Q: What is the target, and where does the binder sit on it?

A: The target is Alba, a DNA/RNA-binding protein from Archaea. The binder, a nanobody, is modelled against a largely hydrophobic helical surface with positive charges at one end. Structures and binding effects alike are predictions from computer-built interfaces, not measurements.

Q: Here is the target sequence: MAEVVESKEDENKKSGLQTIYVGTKPLIRYVMAAIALYLNERPNKLKIAARGRAISRAVDVAEVLRTLYLKGILDVEDVKIHTDRIEDKKSPGKTDRVSSMEILLRKKEEVLQRKQS

And here is the starting nanobody: EVQLVESGGGLVQPGGSLRLSCAASGVTSSDNLMGWFRQAPGKGREFVATHLILDGNDRTNYADSVKGRFTISRDNAGNSVYLQMNSLRAEDTAVYYCLFFGIIDYRRLLLALYWGQGTQVTVSS

Structure prediction before any mutation:
């Protein structure tokens, strides 16, 4: 009954999910961004996404969050891997396959967040 | 080491305004989160507003209870955060705490979360 009144626009899945795209910046920059987004927007889920060589850094980001800075708050819910095709602008008509990964972190039962008032 | 100095609290009548300031010293990184939380007597610490700077972009967020009445901002250097509080209500009565979160040492990979000591805001006739 209340689900219809609380439209998806009001508590949409996008406001409950934030994505960090890991690239070439230092590891700590992505860790800081993840914690800052958590503090700023309080998402239910946090996704760490990366392609190619950045995948190792994305795993590092997820593990540092899970085991250090957000220990007891977030846990790994899912890991998905894909193959993407990326067009090489320097070599017209040629595409490269690149691995990609998405690591989904979900809030553990967040009693503190729901009951702090 | 980051130090936070809060000011601007006080006693005000309902409908009035106050402007809180928080100056951060010892900040060397432009990427950081600053903001305000509050704690009313007998209650837990409650989110009020935050201002996040990442890669030259800023994002703000407000608790639903203060949207449209409170405005968070930064000075040009990004070392101070302000909270303009308008149309104040009795339920806004609380100790307001400044928050800083950011990288304090890139080489040593050190992150830090700092809280100010708080400034009292009392809305009462």
């Amino acid at each position: 009954m209340a689900e219809v009144v609380e439209s998806k626009e009001d508590e949409n899945k996008k406001s409950g999910l934030q994505t960090i795209y890991v690239g070439t910046k230092p590891l700590i920059r992505y860790v800081m961004a993840a914690i800052a987004l958590y503090l700023n927007e309080r998402p239910n889920k946090l996704k760490i996404a990366a392609r190619g060589r950045a995948i190792s850094r994305a795993v590092d980001v997820a593990e540092v969050l899970r085991t250090l800075y957000l220990k007891g708050i977030l846990d790994v819910e899912d890991v998905k891997i894909h193959t993407d095709r990326i067009e090489d602008k320097k070599s017209p008509g040629k595409t490269d396959r690149v691995s990609s990964m998405e690591i989904l972190l979900r809030k553990k039962e967040e009693v503190l967040q729901r009951k702090q008032s | 080491e980051v130090q936070l100095v809060e000011s601007g609290g006080g006693l005000v009548q309902p409908g009035g305004s106050l402007r809180l300031s928080c100056a951060a010293s010892g900040v060397t990184s432009s990427d950081n989160l600053m903001g305000w939380f509050r704690q009313a007597p007998g209650k837990g610490r409650e989110f009020v507003a935050t201002h996040l700077i990442l890669d030259g972009n800023d994002r703000t967020n407000y608790a639903d209870s203060v949207k449209g009445r409170f405005t968070i901002s930064r000075d040009n250097a990004g070392n101070s955060v302000y909270l303009q509080m308008n149309s104040l209500r009795a339920e806004d009565t609380a100790v307001y705490y400044c928050l800083f979160f950011g990288i304090i040492d890139y080489r040593r990979l050190l992150l830090a979360l700092y809280w100010g000591q708080g400034t009292q805001v009392t809305v009462s006739s």

Numbering each chain sequentially, without an antibody scheme, what touches what?

A: The binder's CDR3 residues F101, I103, L109 and L111 cover a patch around target I28, M32 and I35. Binder L33 in CDR1 and L52 and L54 in CDR2 meet the same helix around target A33 and A36. Binder D31 and D55 form salt bridges with target R29, and D55 also pairs with target K25. Each step alters the template, meaning the best design so far.

Q: What does L54->F do?

A: It is predicted to diminish binding. The leucine rests against target M32 and A33, and phenylalanine keeps both while adding R29. These contacts do not explain the setback, and leucine stays.

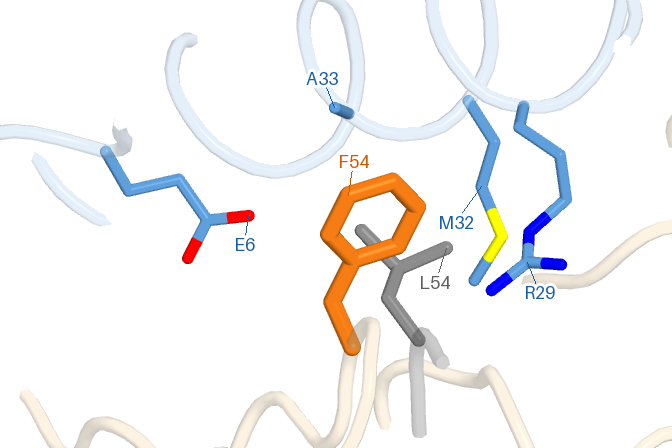
L54->F near target R29, M32 and A33, with the old side chain gray, the new one orange and target residues blue. Here and below, any dashes link polar atoms that lie close in one sampled model; the text goes by what most predictions agree on, which may be fewer bonds.

Q: And F101->W, in CDR3?

A: This substitution is predicted to be damaging. The phenylalanine lies across target M32, I35, A36 and L39, whereas the tryptophan variant cannot be placed reliably. The larger ring may not fit against the helix.

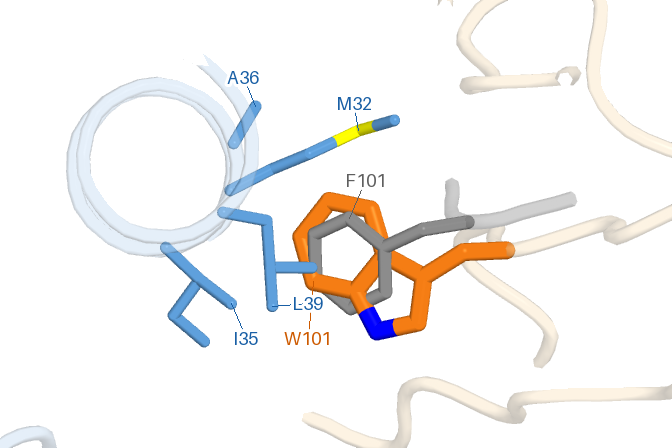
F101->W with target M32, I35, A36 and L39.

Q: What about N32->Q, in CDR1?

A: It is predicted to boost binding and enters the template. Both amides only graze target M32, but contacts appear elsewhere: binder F37 with target L39, binder D55 with target K25, and binder L109 with target L27. The benefit may therefore be indirect.

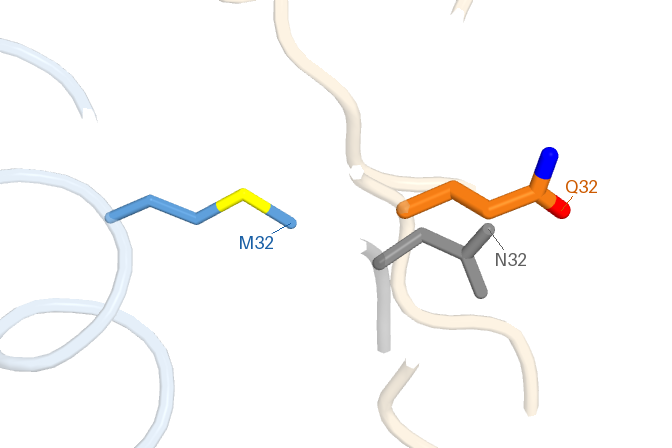
N32->Q beside target M32.

Q: How does F101->M/L111->K fare?

A: The pair is predicted to diminish binding sharply and yields no dependable pose. In the template, F101 touches target M32, I35 and L39, while L111 sits against target I28, M32 and Y69. Burying lysine's charge there could be costly, but this step cannot separate the two substitutions.

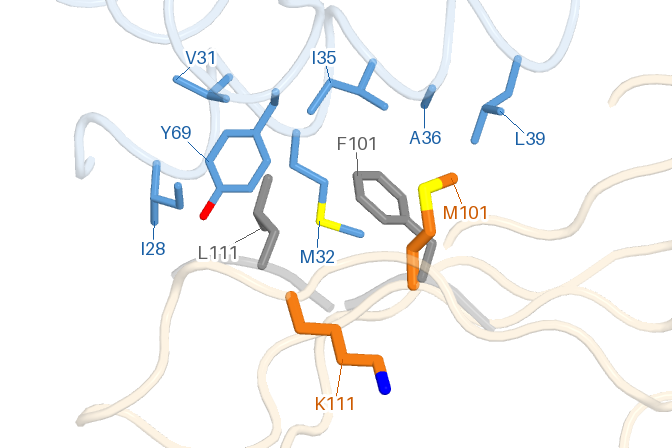
F101->M/L111->K overlaid on the earlier pose, with target I28, M32, I35, L39 and Y69.

Q: What happens with L52->M/F101->L?

A: This is predicted to be advantageous, and both substitutions are carried forward. The pose shifts, and M52 reaches target M32 as well as A36, which the leucine already touched. L101 keeps target M32 and I35 but gives up L39. A flexible methionine and a smaller leucine may settle better against the helix, though neither can be credited alone.

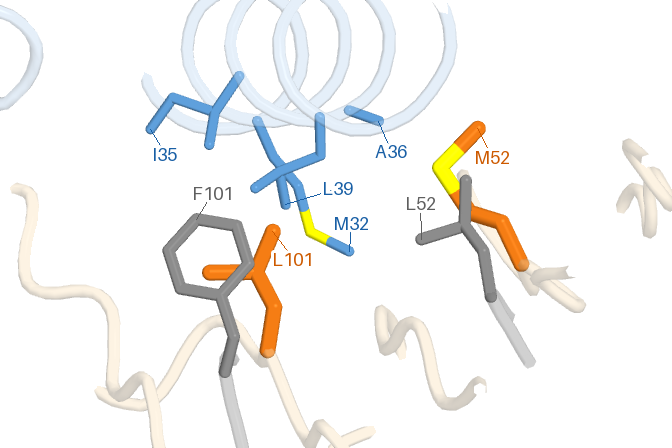
L52->M/F101->L with target M32, I35, A36 and L39.

Q: And R59->K, in CDR2?

A: It is predicted to be tolerated, with little change, so the template keeps arginine. Although R59 pairs with target E41 in the starting design, neither side chain holds a lasting target contact at this stage.

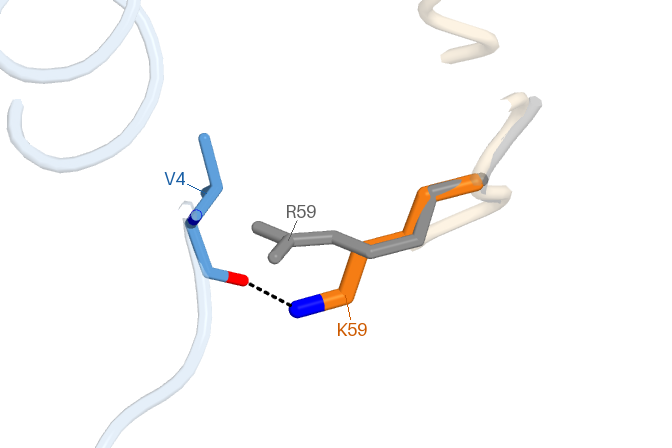
R59->K with target V4, the old binder overlaid on the new pose.

Q: What does L111->Y do?

A: It is predicted to be severely damaging. The leucine nestles against target I28 and Y69, with a backbone hydrogen bond to Y69, while the variant has no trustworthy placement. An aromatic ring may be a poor shape for this spot.

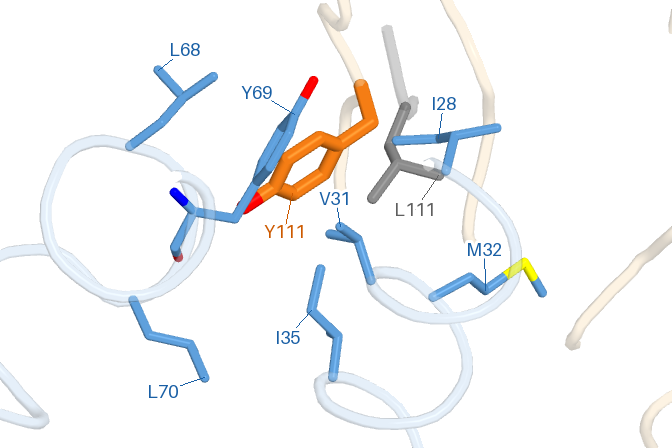
L111->Y overlaid on the earlier pose, with target I28, M32 and Y69.

Q: How about D31->G/L111->S?

A: Together they are predicted to diminish binding greatly, and the pose becomes uncertain. Glycine cannot form D31's salt bridge with target R29, and serine offers little of the nonpolar surface that L111 presents to target I28 and Y69. Either loss could matter.

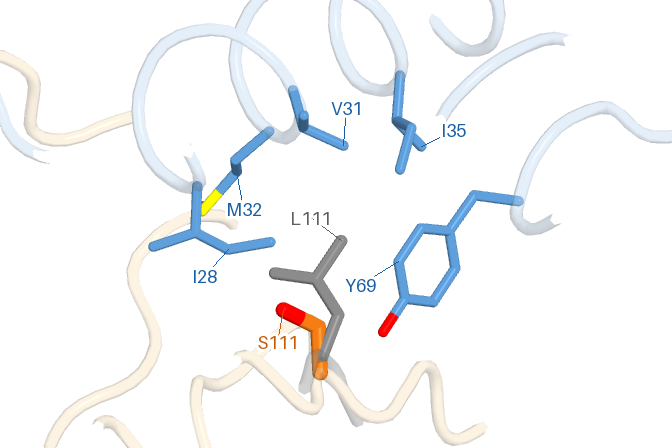
L111->S overlaid on the earlier pose, with target I28, M32 and Y69.

Q: What comes of I103->M, in CDR3?

A: It is predicted to be highly damaging. The isoleucine fits against target I28, R29 and M32, but no convincing pose emerges with methionine. Both are hydrophobic, so isoleucine's compact, branched shape probably matters.

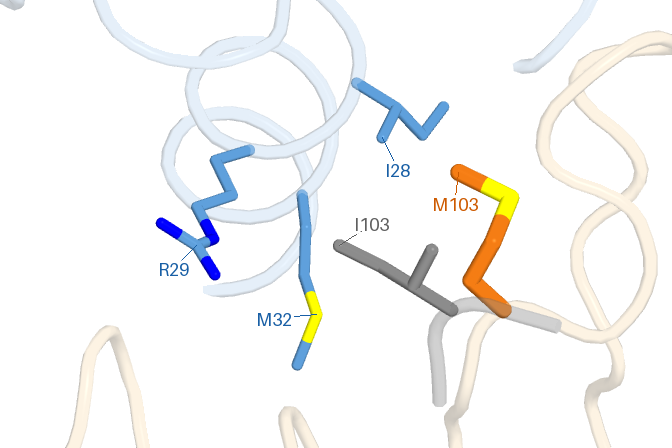
I103->M overlaid on the earlier pose, with target I28, R29 and M32.

Q: And D31->E/D55->T?

A: This step is predicted to diminish binding. E31 preserves the salt bridge with target R29, but T55 loses the bridges to target K25 and R29 and only brushes the latter. As the pose shifts, binder L101 gains target A36, binder M52 loses it, and binder L54 leaves target M32 and A33. The missing charge is a plausible cause, though it is not tested alone.

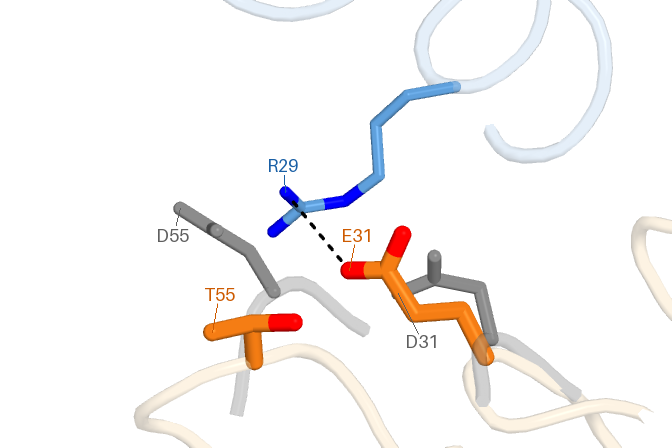
D31->E/D55->T with target R29, the old binder overlaid on the new pose.

Q: What does L33->M do in CDR1?

A: It is predicted to boost binding and joins the template. Either side chain touches target A36, but the pose moves, bringing binder L101 onto A36 and taking binder N61 off target N40. Methionine may let the interface settle differently, since its own contact does not explain the gain.

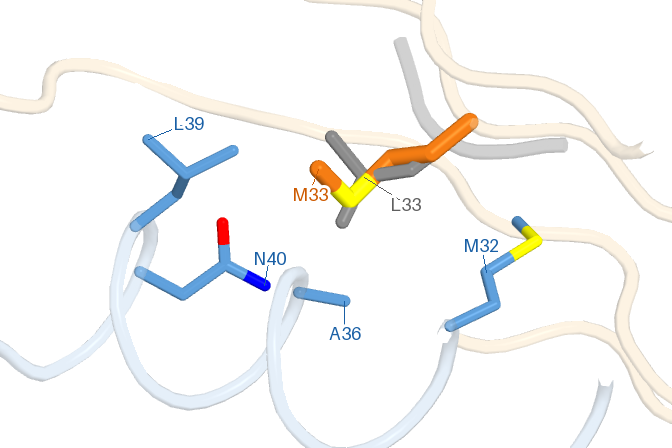
L33->M with target M32, A36, L39 and N40.

Q: How does L111->Y fare on this template?

A: It is again predicted to be severely damaging. Leucine now touches target M32 along with I28 and Y69, and tyrosine still gives no reliable pose. The shifted interface seems no better able to accommodate the ring.

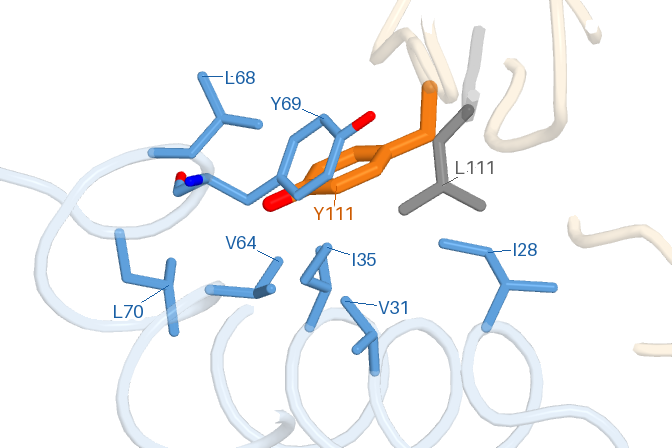
L111->Y overlaid on the earlier pose, with target I28, V31, I35 and Y69.

Q: What about nearby L109->W?

A: It is predicted to be tolerated without a clear gain, so leucine stays. Tryptophan keeps target L27 and the backbone hydrogen bond to target Y69, while trading target I28 for V64. One hydrophobic contact may compensate for the other.

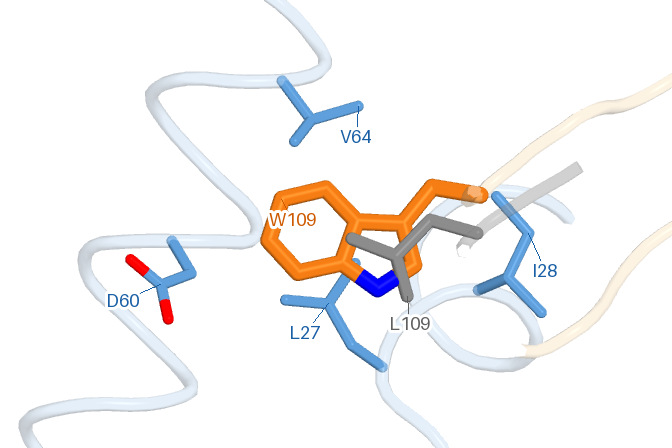
L109->W with target L27, I28, D60 and V64.

Q: And D31->W/L110->Y?

A: The pair is predicted to diminish binding sharply. W31 lies against target P26, R29 and M32 but cannot form the salt bridge. L110 only skims target I28 and Y69, and Y110 finds no stable partner. Binder L54 also loses target A33, and binder I103 loses target R29 and M32. Tryptophan may crowd its neighbours, though its effect is not isolated.

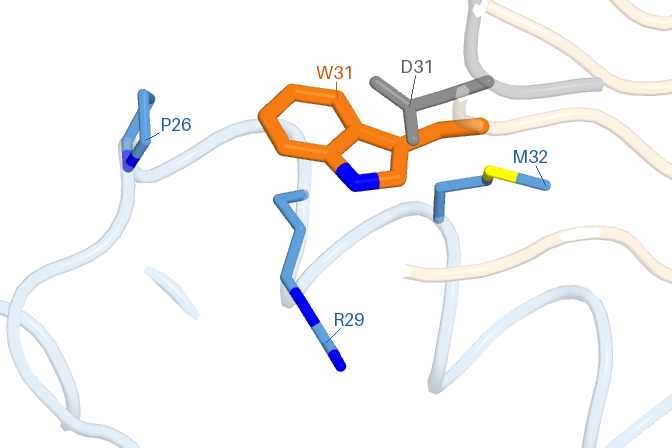
D31->W with target P26, R29 and M32.

Q: What happens with L54->S/D55->H?

A: This is predicted to be damaging. Where leucine covers target R29, M32 and A33, serine hardly reaches R29. Histidine still touches R29 but lacks aspartate's salt bridges to it and to target K25, and binder Y106 loses R29 too. Lost packing and lost charge may both contribute.

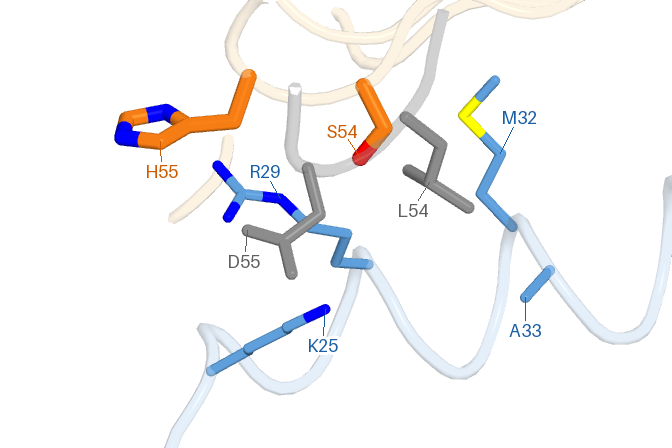
L54->S/D55->H with target K25, R29, M32 and A33.

Q: And L54->R?

A: It is predicted to diminish binding. Of leucine's partners, arginine keeps only a glancing touch on target A33. Binder M52 also slips off target M32, and binder D55 packs less closely with target K25. A positive charge probably sits poorly beside target R29, and with phenylalanine also disfavored, this spot seems to suit a medium-sized aliphatic side chain.

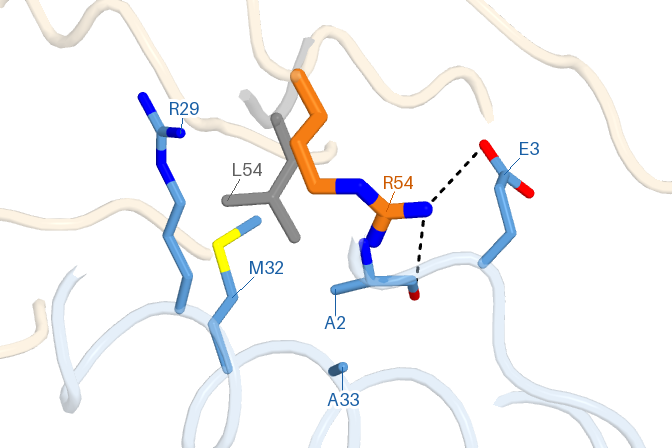
L54->R with target R29, M32 and A33.

Q: How about L111->T?

A: It is predicted to be highly damaging. Leucine lies against target I28, M32 and Y69 and makes a backbone hydrogen bond to Y69, whereas the threonine variant has no dependable placement. Threonine is shorter and more polar, and like the other replacements here it probably cannot reproduce leucine's snug nonpolar fit.

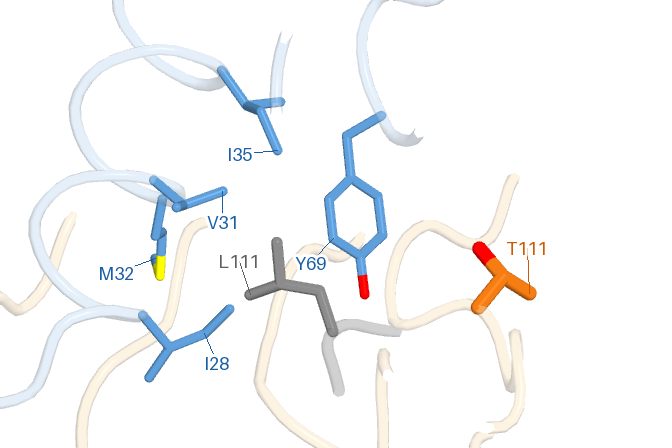
L111->T overlaid on the earlier pose, with target I28, V31, M32, I35 and Y69.

Q: What does L110->I do?

A: It is predicted to be tolerated, leaving binding about level and the template unchanged. Both isomers merely skirt target I28 and Y69, so the difference in shape probably counts for little.

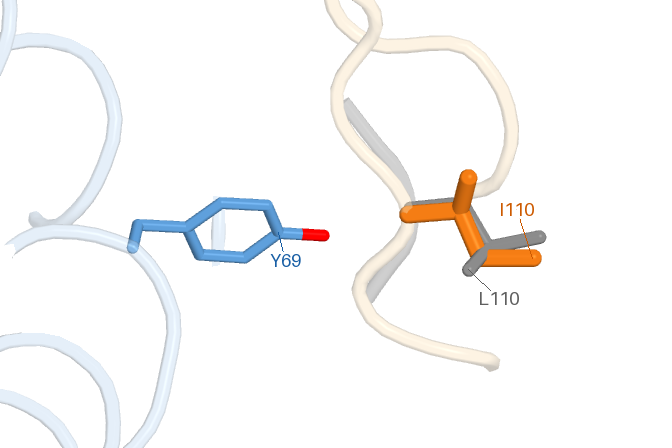
L110->I beside target Y69.

Q: Which design comes out best overall?

A: The one carrying N32->Q/L33->M/L52->M/F101->L. Together these substitutions are predicted to boost binding greatly over the start, and the interface is modelled with confidence. Its sequence is: EVQLVESGGGLVQPGGSLRLSCAASGVTSSDQMMGWFRQAPGKGREFVATHMILDGNDRTNYADSVKGRFTISRDNAGNSVYLQMNSLRAEDTAVYYCLFLGIIDYRRLLLALYWGQGTQVTVSS

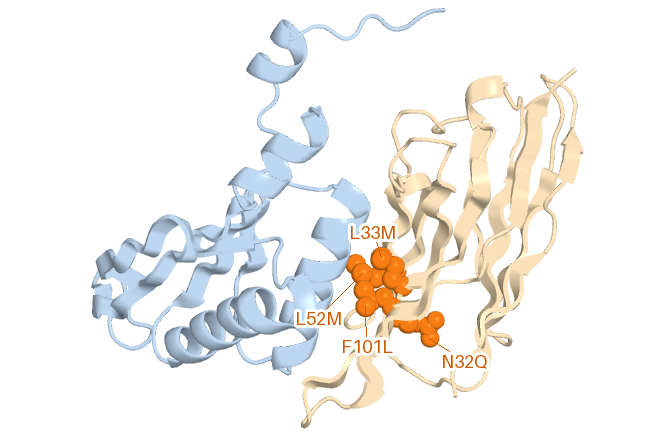
The whole final complex, with the target pale blue, the binder pale orange and the side chains that differ from the start as orange spheres.

Q: So what does this target want from a binder?

A: The predictions favor closely fitting aliphatic side chains along the helix. Binder I103 and L111 appear central, covering target I28 and M32, with L111 also hydrogen bonding through the backbone to target Y69. Binder L54 covers target M32 and A33, while binder M33, M52 and L101 gather around target A36, the last two supported only as a pair. Glutamine is favored at binder position 32, perhaps indirectly.

At the charged end, the predictions favor acidic residues at binder positions 31 and 55, facing target R29 and K25, although that evidence comes from paired substitutions. There is some latitude at binder 59, 109 and 110. They disfavor polar, charged or aromatic replacements for binder L111, methionine at 103, tryptophan at 101, a ring or positive charge at 54, and changes that give up the salt bridges to target R29.